Designing a minibinder for DNA polymerase III subunit chi

The target is the chi subunit of DNA polymerase III, the enzyme that copies the bacterial chromosome, here from Burkholderiales.

Target sequence: MPAEVAFHFNAPDRVAYACRLLRKAYLKGARLWVRVAPEDLERLDQALWISQPGDFVPHSREGDAPELLRHSPIHLATAAPQAGDRQVLVNLCDDVAEGWDRFERVIEVVTQSEEDRLKARDRWRTYRVQGIEPVRHDLASAAP

Starting binder, 73 residues: MKVIKVKAKITDKFLKEKVLKAIEFSKGFPLDIQKNVIERLLSKLFGVKVEVDSFKVSKDGKDVEVTMKLYLN

The site on the target includes a helical stretch bearing W49 and I50, a loop running through P53, G54, D55 and F56, and a neighboring patch formed by D64, A65, E67, L68 and H71. The binder's first helix lies along the target loop, its second helix covers W49 and I50, and the turn between them reaches the patch.

All structures and binding outcomes here are predictions from computer models, not measurements. Each variant is built on and compared with the template, the best design so far.

1. What does K21R do in the binder's first helix? Prediction: It is expected to reduce affinity sharply. Binder K21 forms a salt bridge with target D55, hydrogen bonds to the G54 backbone and rests against F56. Arginine keeps the charge, yet the variant cannot be placed reliably on the target. Its broader, flatter tip may not fit where the compact lysine amine does.

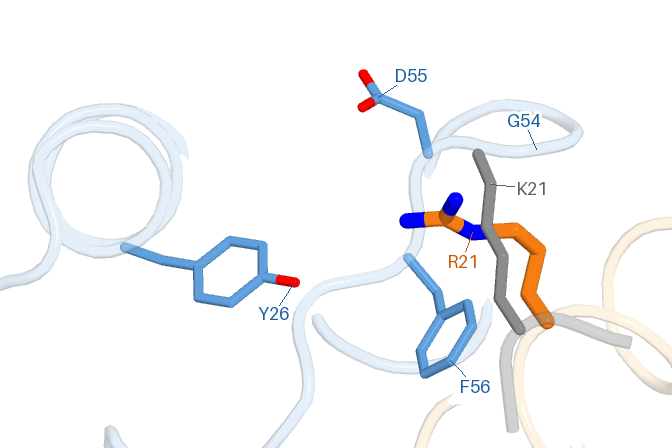
Binder mutation K21R beside target G54, D55 and F56, with the old side chain in gray, the new one in orange and target residues in blue. Each close-up shows one of several predicted models, with close polar atoms joined by dashes; only those that persist from model to model count as bonds in the text.

2. How does L41F, in the second helix, affect binding? Prediction: The variant is expected to be a much weaker binder. Binder L41 lies against target W49. An aromatic ring might seem a natural partner for tryptophan, but no dependable binding mode emerges, suggesting that the space suits the smaller leucine better.

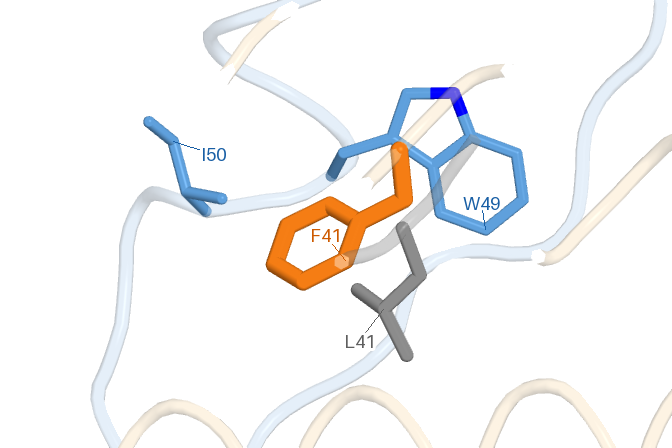
L41F shown with target W49 and I50.

3. What follows from K18R in the first helix? Prediction: It is predicted to be strongly deleterious. Binder K18 hydrogen bonds to the backbone of target I50, Q52 and D55 and lies against G54 and D55. Arginine bonds to W49, I50 and Q52 instead and loses touch with D55. Lysine's small charged tip probably nests better among these backbone oxygens.

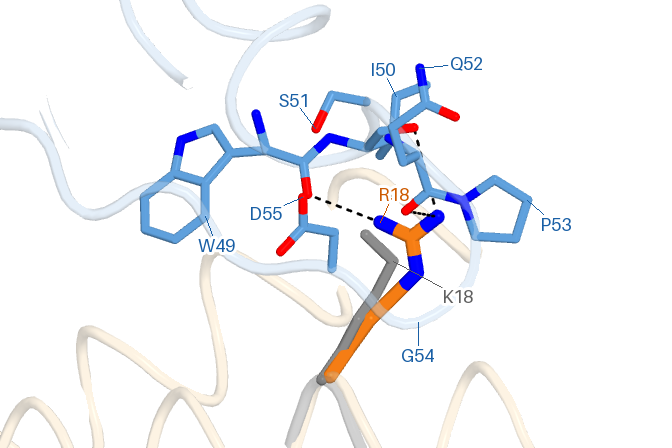
K18R alongside the target stretch from W49 to D55.

4. How does the binder fare with K21V+I33Y+L41F? Prediction: A large loss of affinity is expected. The model finds no trustworthy arrangement for the pair. Valine cannot supply binder K21's salt bridge to target D55, and tyrosine adds bulk where binder I33 meets target A65. L41F is already strongly deleterious alone, so little can be concluded about the other two.

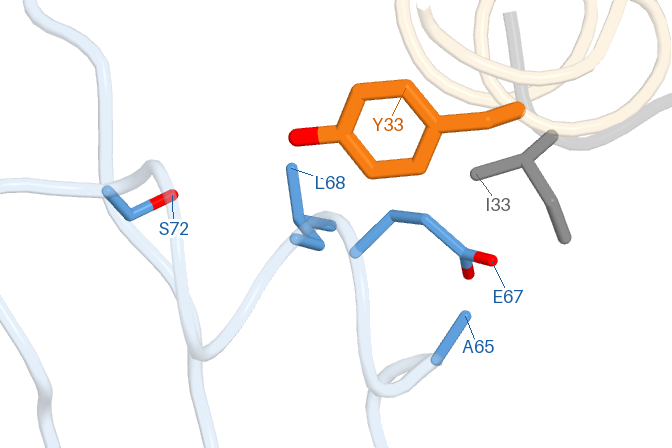
I33Y near target A65, E67, L68 and S72, with the variant laid onto the earlier design's pose.

5. What about E17Q+K18E+K44S? Prediction: This combination is predicted to be highly deleterious. In the template, binder E17 touches target G54, K18 bonds to the target backbone and K44 contacts target W49. The variant's position is too uncertain to give new contacts. K18E is a plausible cause, since glutamate cannot donate hydrogen bonds to backbone oxygens and may repel target D55, but it is not tested alone.

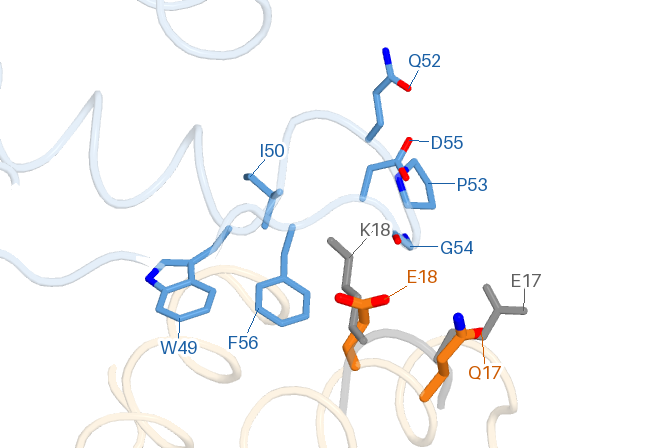
K18E and E17Q with target W49, I50 and the Q52 to F56 loop.

6. What is the effect of A22I+R40K+L45Y? Prediction: Affinity is expected to fall steeply. Binder A22 sits against target F56, L45 touches target I50, and R40 contacts target W49 while pairing with D64. No credible complex is obtained. Lysine preserves the charge at 40, whereas the other mutations enlarge side chains facing hydrophobic residues, so crowding is one possible explanation.

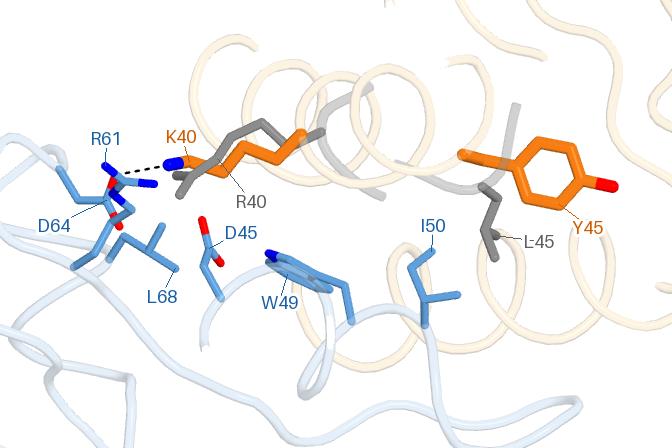
R40K and L45Y with target residues including W49, I50, D64 and L68.

7. What happens with A22M alone? Prediction: A far weaker binder is expected. Binder A22 offers only a methyl group to target F56, and with methionine the model cannot settle on a placement. The helix probably approaches F56 too closely for a long side chain, which would also fit the result with isoleucine in variant 6.

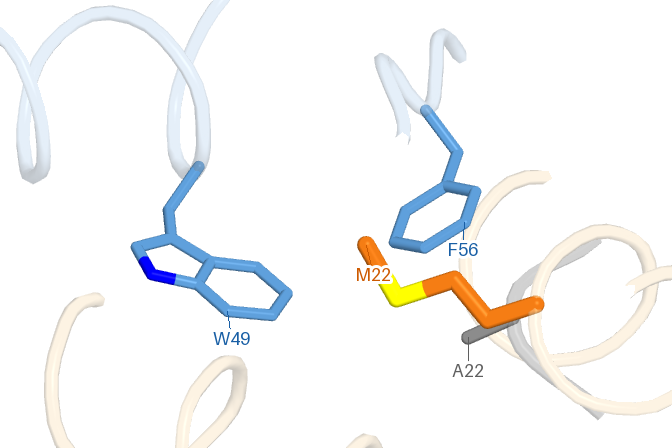
A22M near target W49 and F56, with the variant superimposed on the earlier design's pose.

8. How does E17Q behave by itself? Prediction: It is predicted to be beneficial. Glutamine at binder position 17 touches target G54 just as glutamate does, so the contacts do not explain the gain. Removing a negative charge near the loop that carries target D55 may help. E17Q is carried forward into the template.

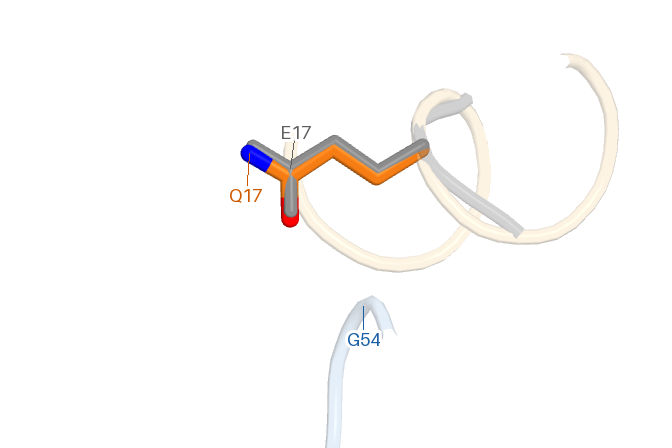
E17Q next to target G54.

9. What does F29M do in the turn between the helices? Prediction: It is predicted to be neutral. Binder F29 spreads across target E67, L68 and H71. Methionine keeps only H71, while binder I33 picks up contact with E67, perhaps compensating. The ring appears dispensable, but the template stays as it is.

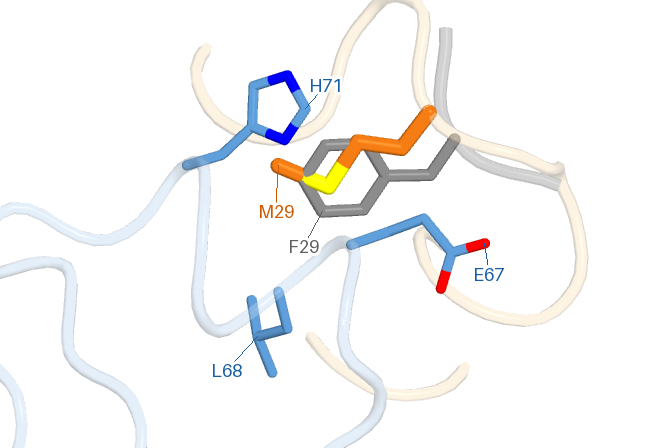
F29M facing target E67, L68 and H71.

10. Where does F14K+F29V+L41Y lead? Prediction: It is expected to reduce affinity greatly. Binder F14 covers target P53 and G54, F29 covers the patch around target H71, and L41 meets target W49. The variant has no well-defined binding mode. Tyrosine at 41 may crowd W49, as suspected for phenylalanine, and valine at 29 may be too short, though their effects cannot be separated.

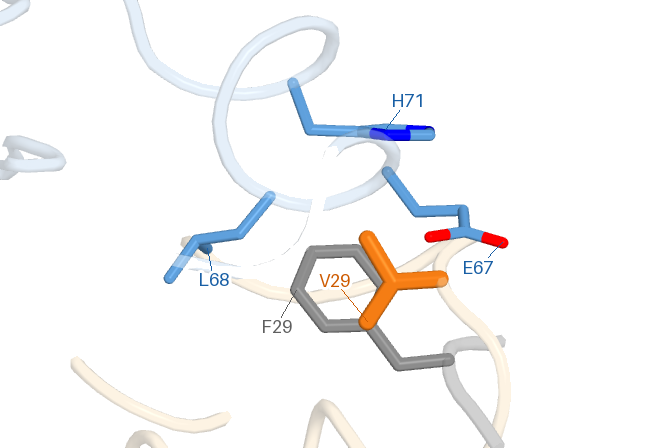
F29V with target E67, L68 and H71.

11. And F14D+F29M+R40K? Prediction: The variant is expected to be a stronger binder. Binder D14 still touches target P53 and G54, and M29 contacts L68 and H71 but not E67. Binder K40 retains the W49 contact and D64 salt bridge and adds L68. The first helix also adjusts: K18 swaps its backbone bond from target I50 to W49, K21 swaps from G54 to F56 and settles against D55, and F25 leaves F56. F29M is neutral alone, which hints at the other mutations or the combination, but none can be credited individually. All three join the template.

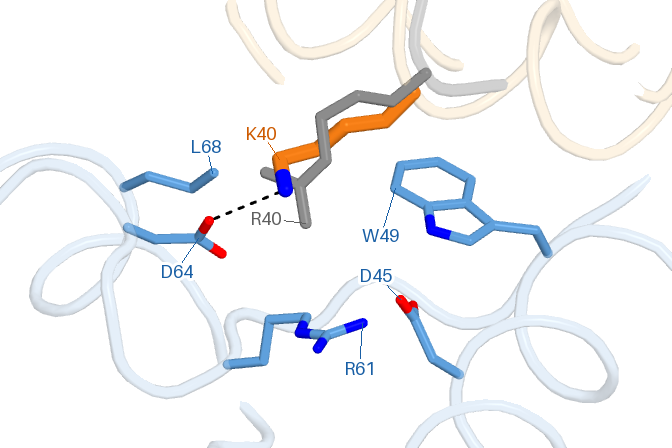
R40K among target D45, W49, R61, D64 and L68.

12. What comes of D14W+K44G+L45I? Prediction: It is predicted to be deleterious. Binder W14 touches the same target P53 and G54 as aspartate. In the current template, binder K44 forms salt bridges with target E42 and D45 and lies along Q46 and W49, though close to the like-charged R61. Glycine keeps only a backbone hydrogen bond to Q46, and binder I45 merely grazes W49 and I50. Thinner packing and glycine's tendency to destabilize helices could both contribute.

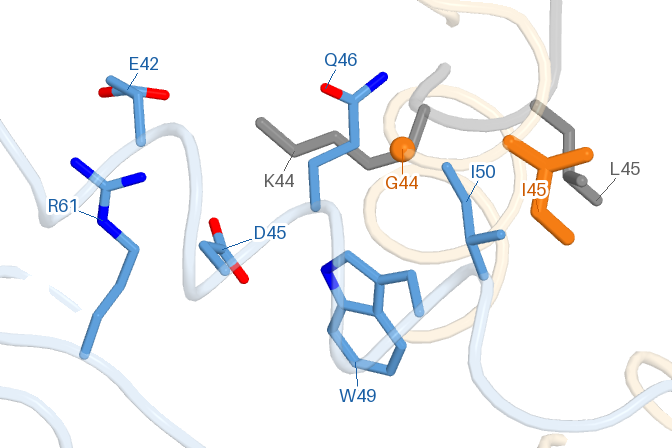
K44G and L45I opposite target E42, D45, Q46, W49, I50 and R61.

13. How does M29Q+P30F+K44R compare? Prediction: Much lower affinity is expected. Binder R44 reproduces the lysine's contacts, but Q29 loses target L68, and F30 makes no lasting contact where proline touched E67. Binder F25 shifts from target L68 toward H71 and P73, while K18 loses its bond to W49 and D14 leaves G54. The trouble probably lies in the turn, which gives up both a hydrophobic side chain and a rigid proline.

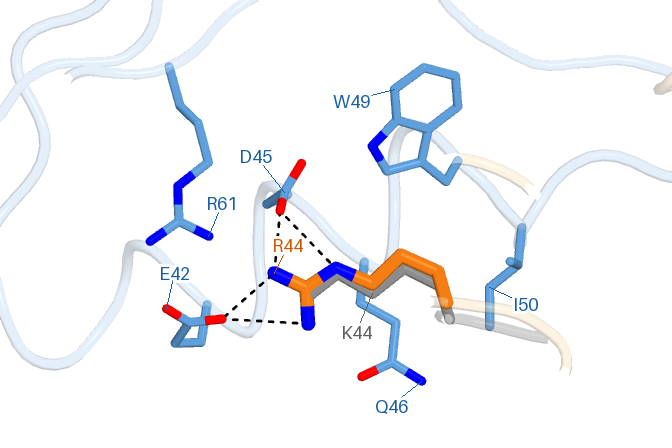
K44R with target E42, D45, Q46, W49, I50 and R61.

14. Does K18R act differently on the current template? Prediction: It is again expected to reduce affinity, though less severely. Binder R18 keeps the backbone bonds to target W49, Q52 and D55 and adds I50. However, it lies against I50, P53 and G54 rather than G54 and D55, and binder K40 loses target L68. Both arginine variants give up the close fit against D55, suggesting that fit matters more here than extra hydrogen bonds.

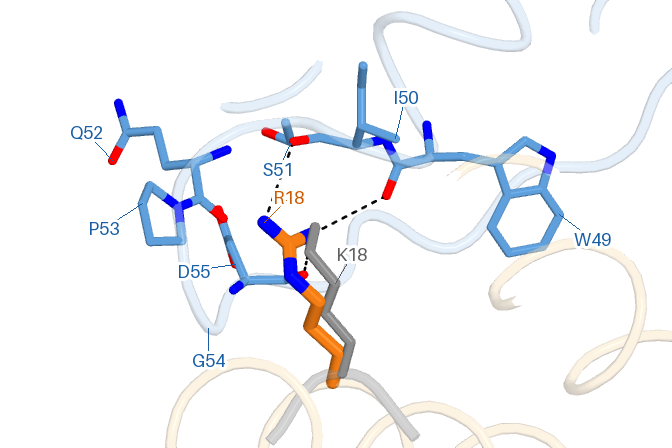
K18R beside target W49 through D55.

15. What results from K21V+L41N+K44R? Prediction: The set is predicted to be severely deleterious. No convincing docked structure is found. Valine removes binder K21's salt bridge to target D55 and its bond to the F56 backbone, while asparagine puts a polar group where binder L41 meets target W49. Either seems a likelier cause than K44R, which preserves its local contacts in variant 13.

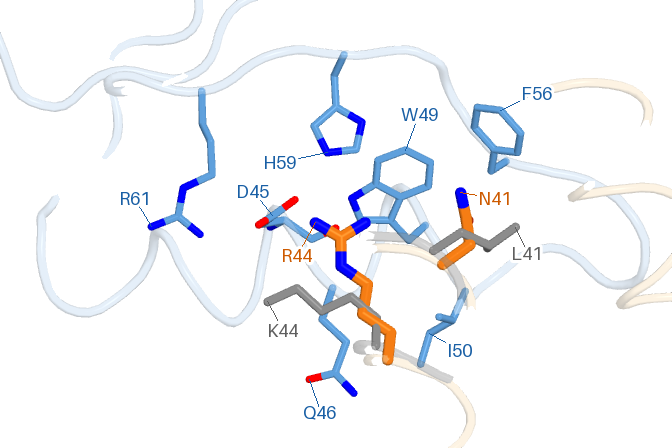
K44R and L41N near target D45, Q46, W49, I50 and R61, with the variant overlaid on the earlier design's pose.

16. How does the template respond to M29D+K44I+L45V? Prediction: A considerably weaker binder is expected. Binder D29 hydrogen bonds to target H71 but abandons L68, as does binder K40. Binder I44 contacts target Q46, W49 and I50 without the salt bridges, and V45 hardly reaches I50. Lost hydrophobic contact at both ends of the interface may be responsible, along with an acid placed near target E67.

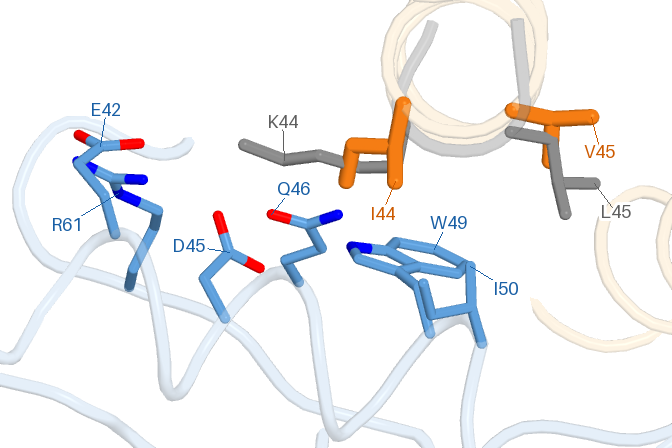
K44I and L45V with target E42, D45, Q46, W49, I50 and R61.

17. What does K44S do alone? Prediction: It is expected to leave affinity about unchanged. Binder S44 loses the salt bridges to target E42 and D45, but still touches Q46 and W49 and makes a backbone hydrogen bond to Q46. Those bridges may be worth little, or their loss may be offset by removing the charge near target R61. Their loss alone is therefore unlikely to explain variants 12 and 16. The template keeps K44.

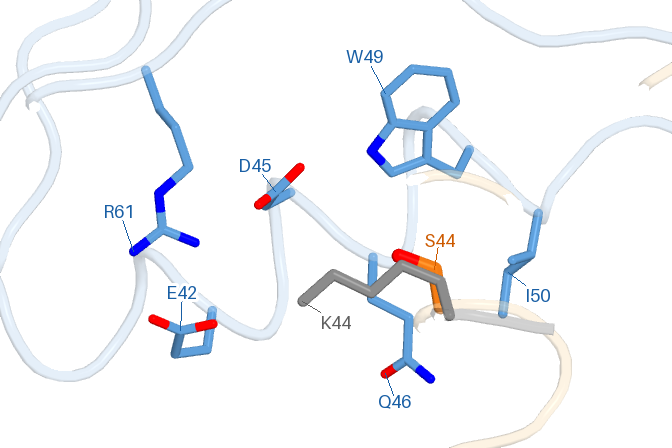
K44S across from target E42, D45, Q46, W49, I50 and R61.

The best design overall is variant 11, which carries F14D+E17Q+F29M+R40K. It is predicted to bind far more strongly than the starting design, and its interface is modeled with confidence.

Final binder: MKVIKVKAKITDKDLKQKVLKAIEFSKGMPLDIQKNVIEKLLSKLFGVKVEVDSFKVSKDGKDVEVTMKLYLN

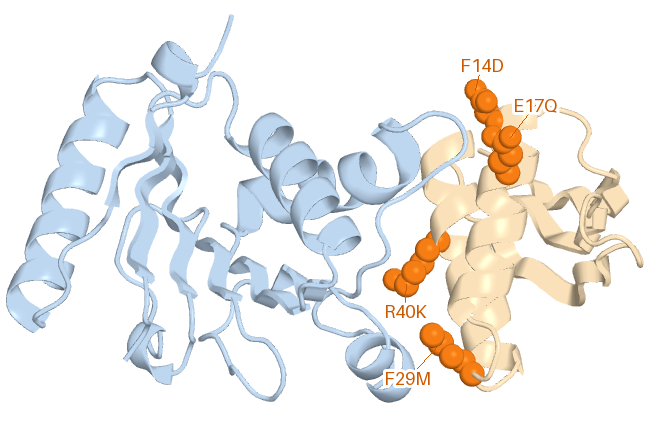
The final complex, with the target in pale blue, the binder in pale orange and the side chains changed from the start as orange spheres.

What does this target want from a binder? Along the target's loop, the predictions favor lysines at binder positions 18 and 21, which bond to the backbone and fit against D55, and a small alanine at 22 against F56. Glutamine is favored over glutamate at 17, and position 14 need not be aromatic.

Around target W49 and I50, the predictions favor keeping binder V37, L41 and L45, although 37 is never varied and 45 changes only in combinations. Lysine at binder 40 reaches target W49, L68 and D64, while 44 accepts either lysine or serine. At the patch around target E67, L68 and H71, the favored design retains binder F25, P30 and I33, with a sizeable hydrophobic residue such as methionine at 29.

The predictions argue against arginine at binder 18 or 21, extra bulk at 22 and an aromatic ring at 41. On weaker evidence from combined mutations, they also disfavor polar residues at 29 or 41, replacing the proline at 30, and swapping leucine at 45 for isoleucine, valine or tyrosine.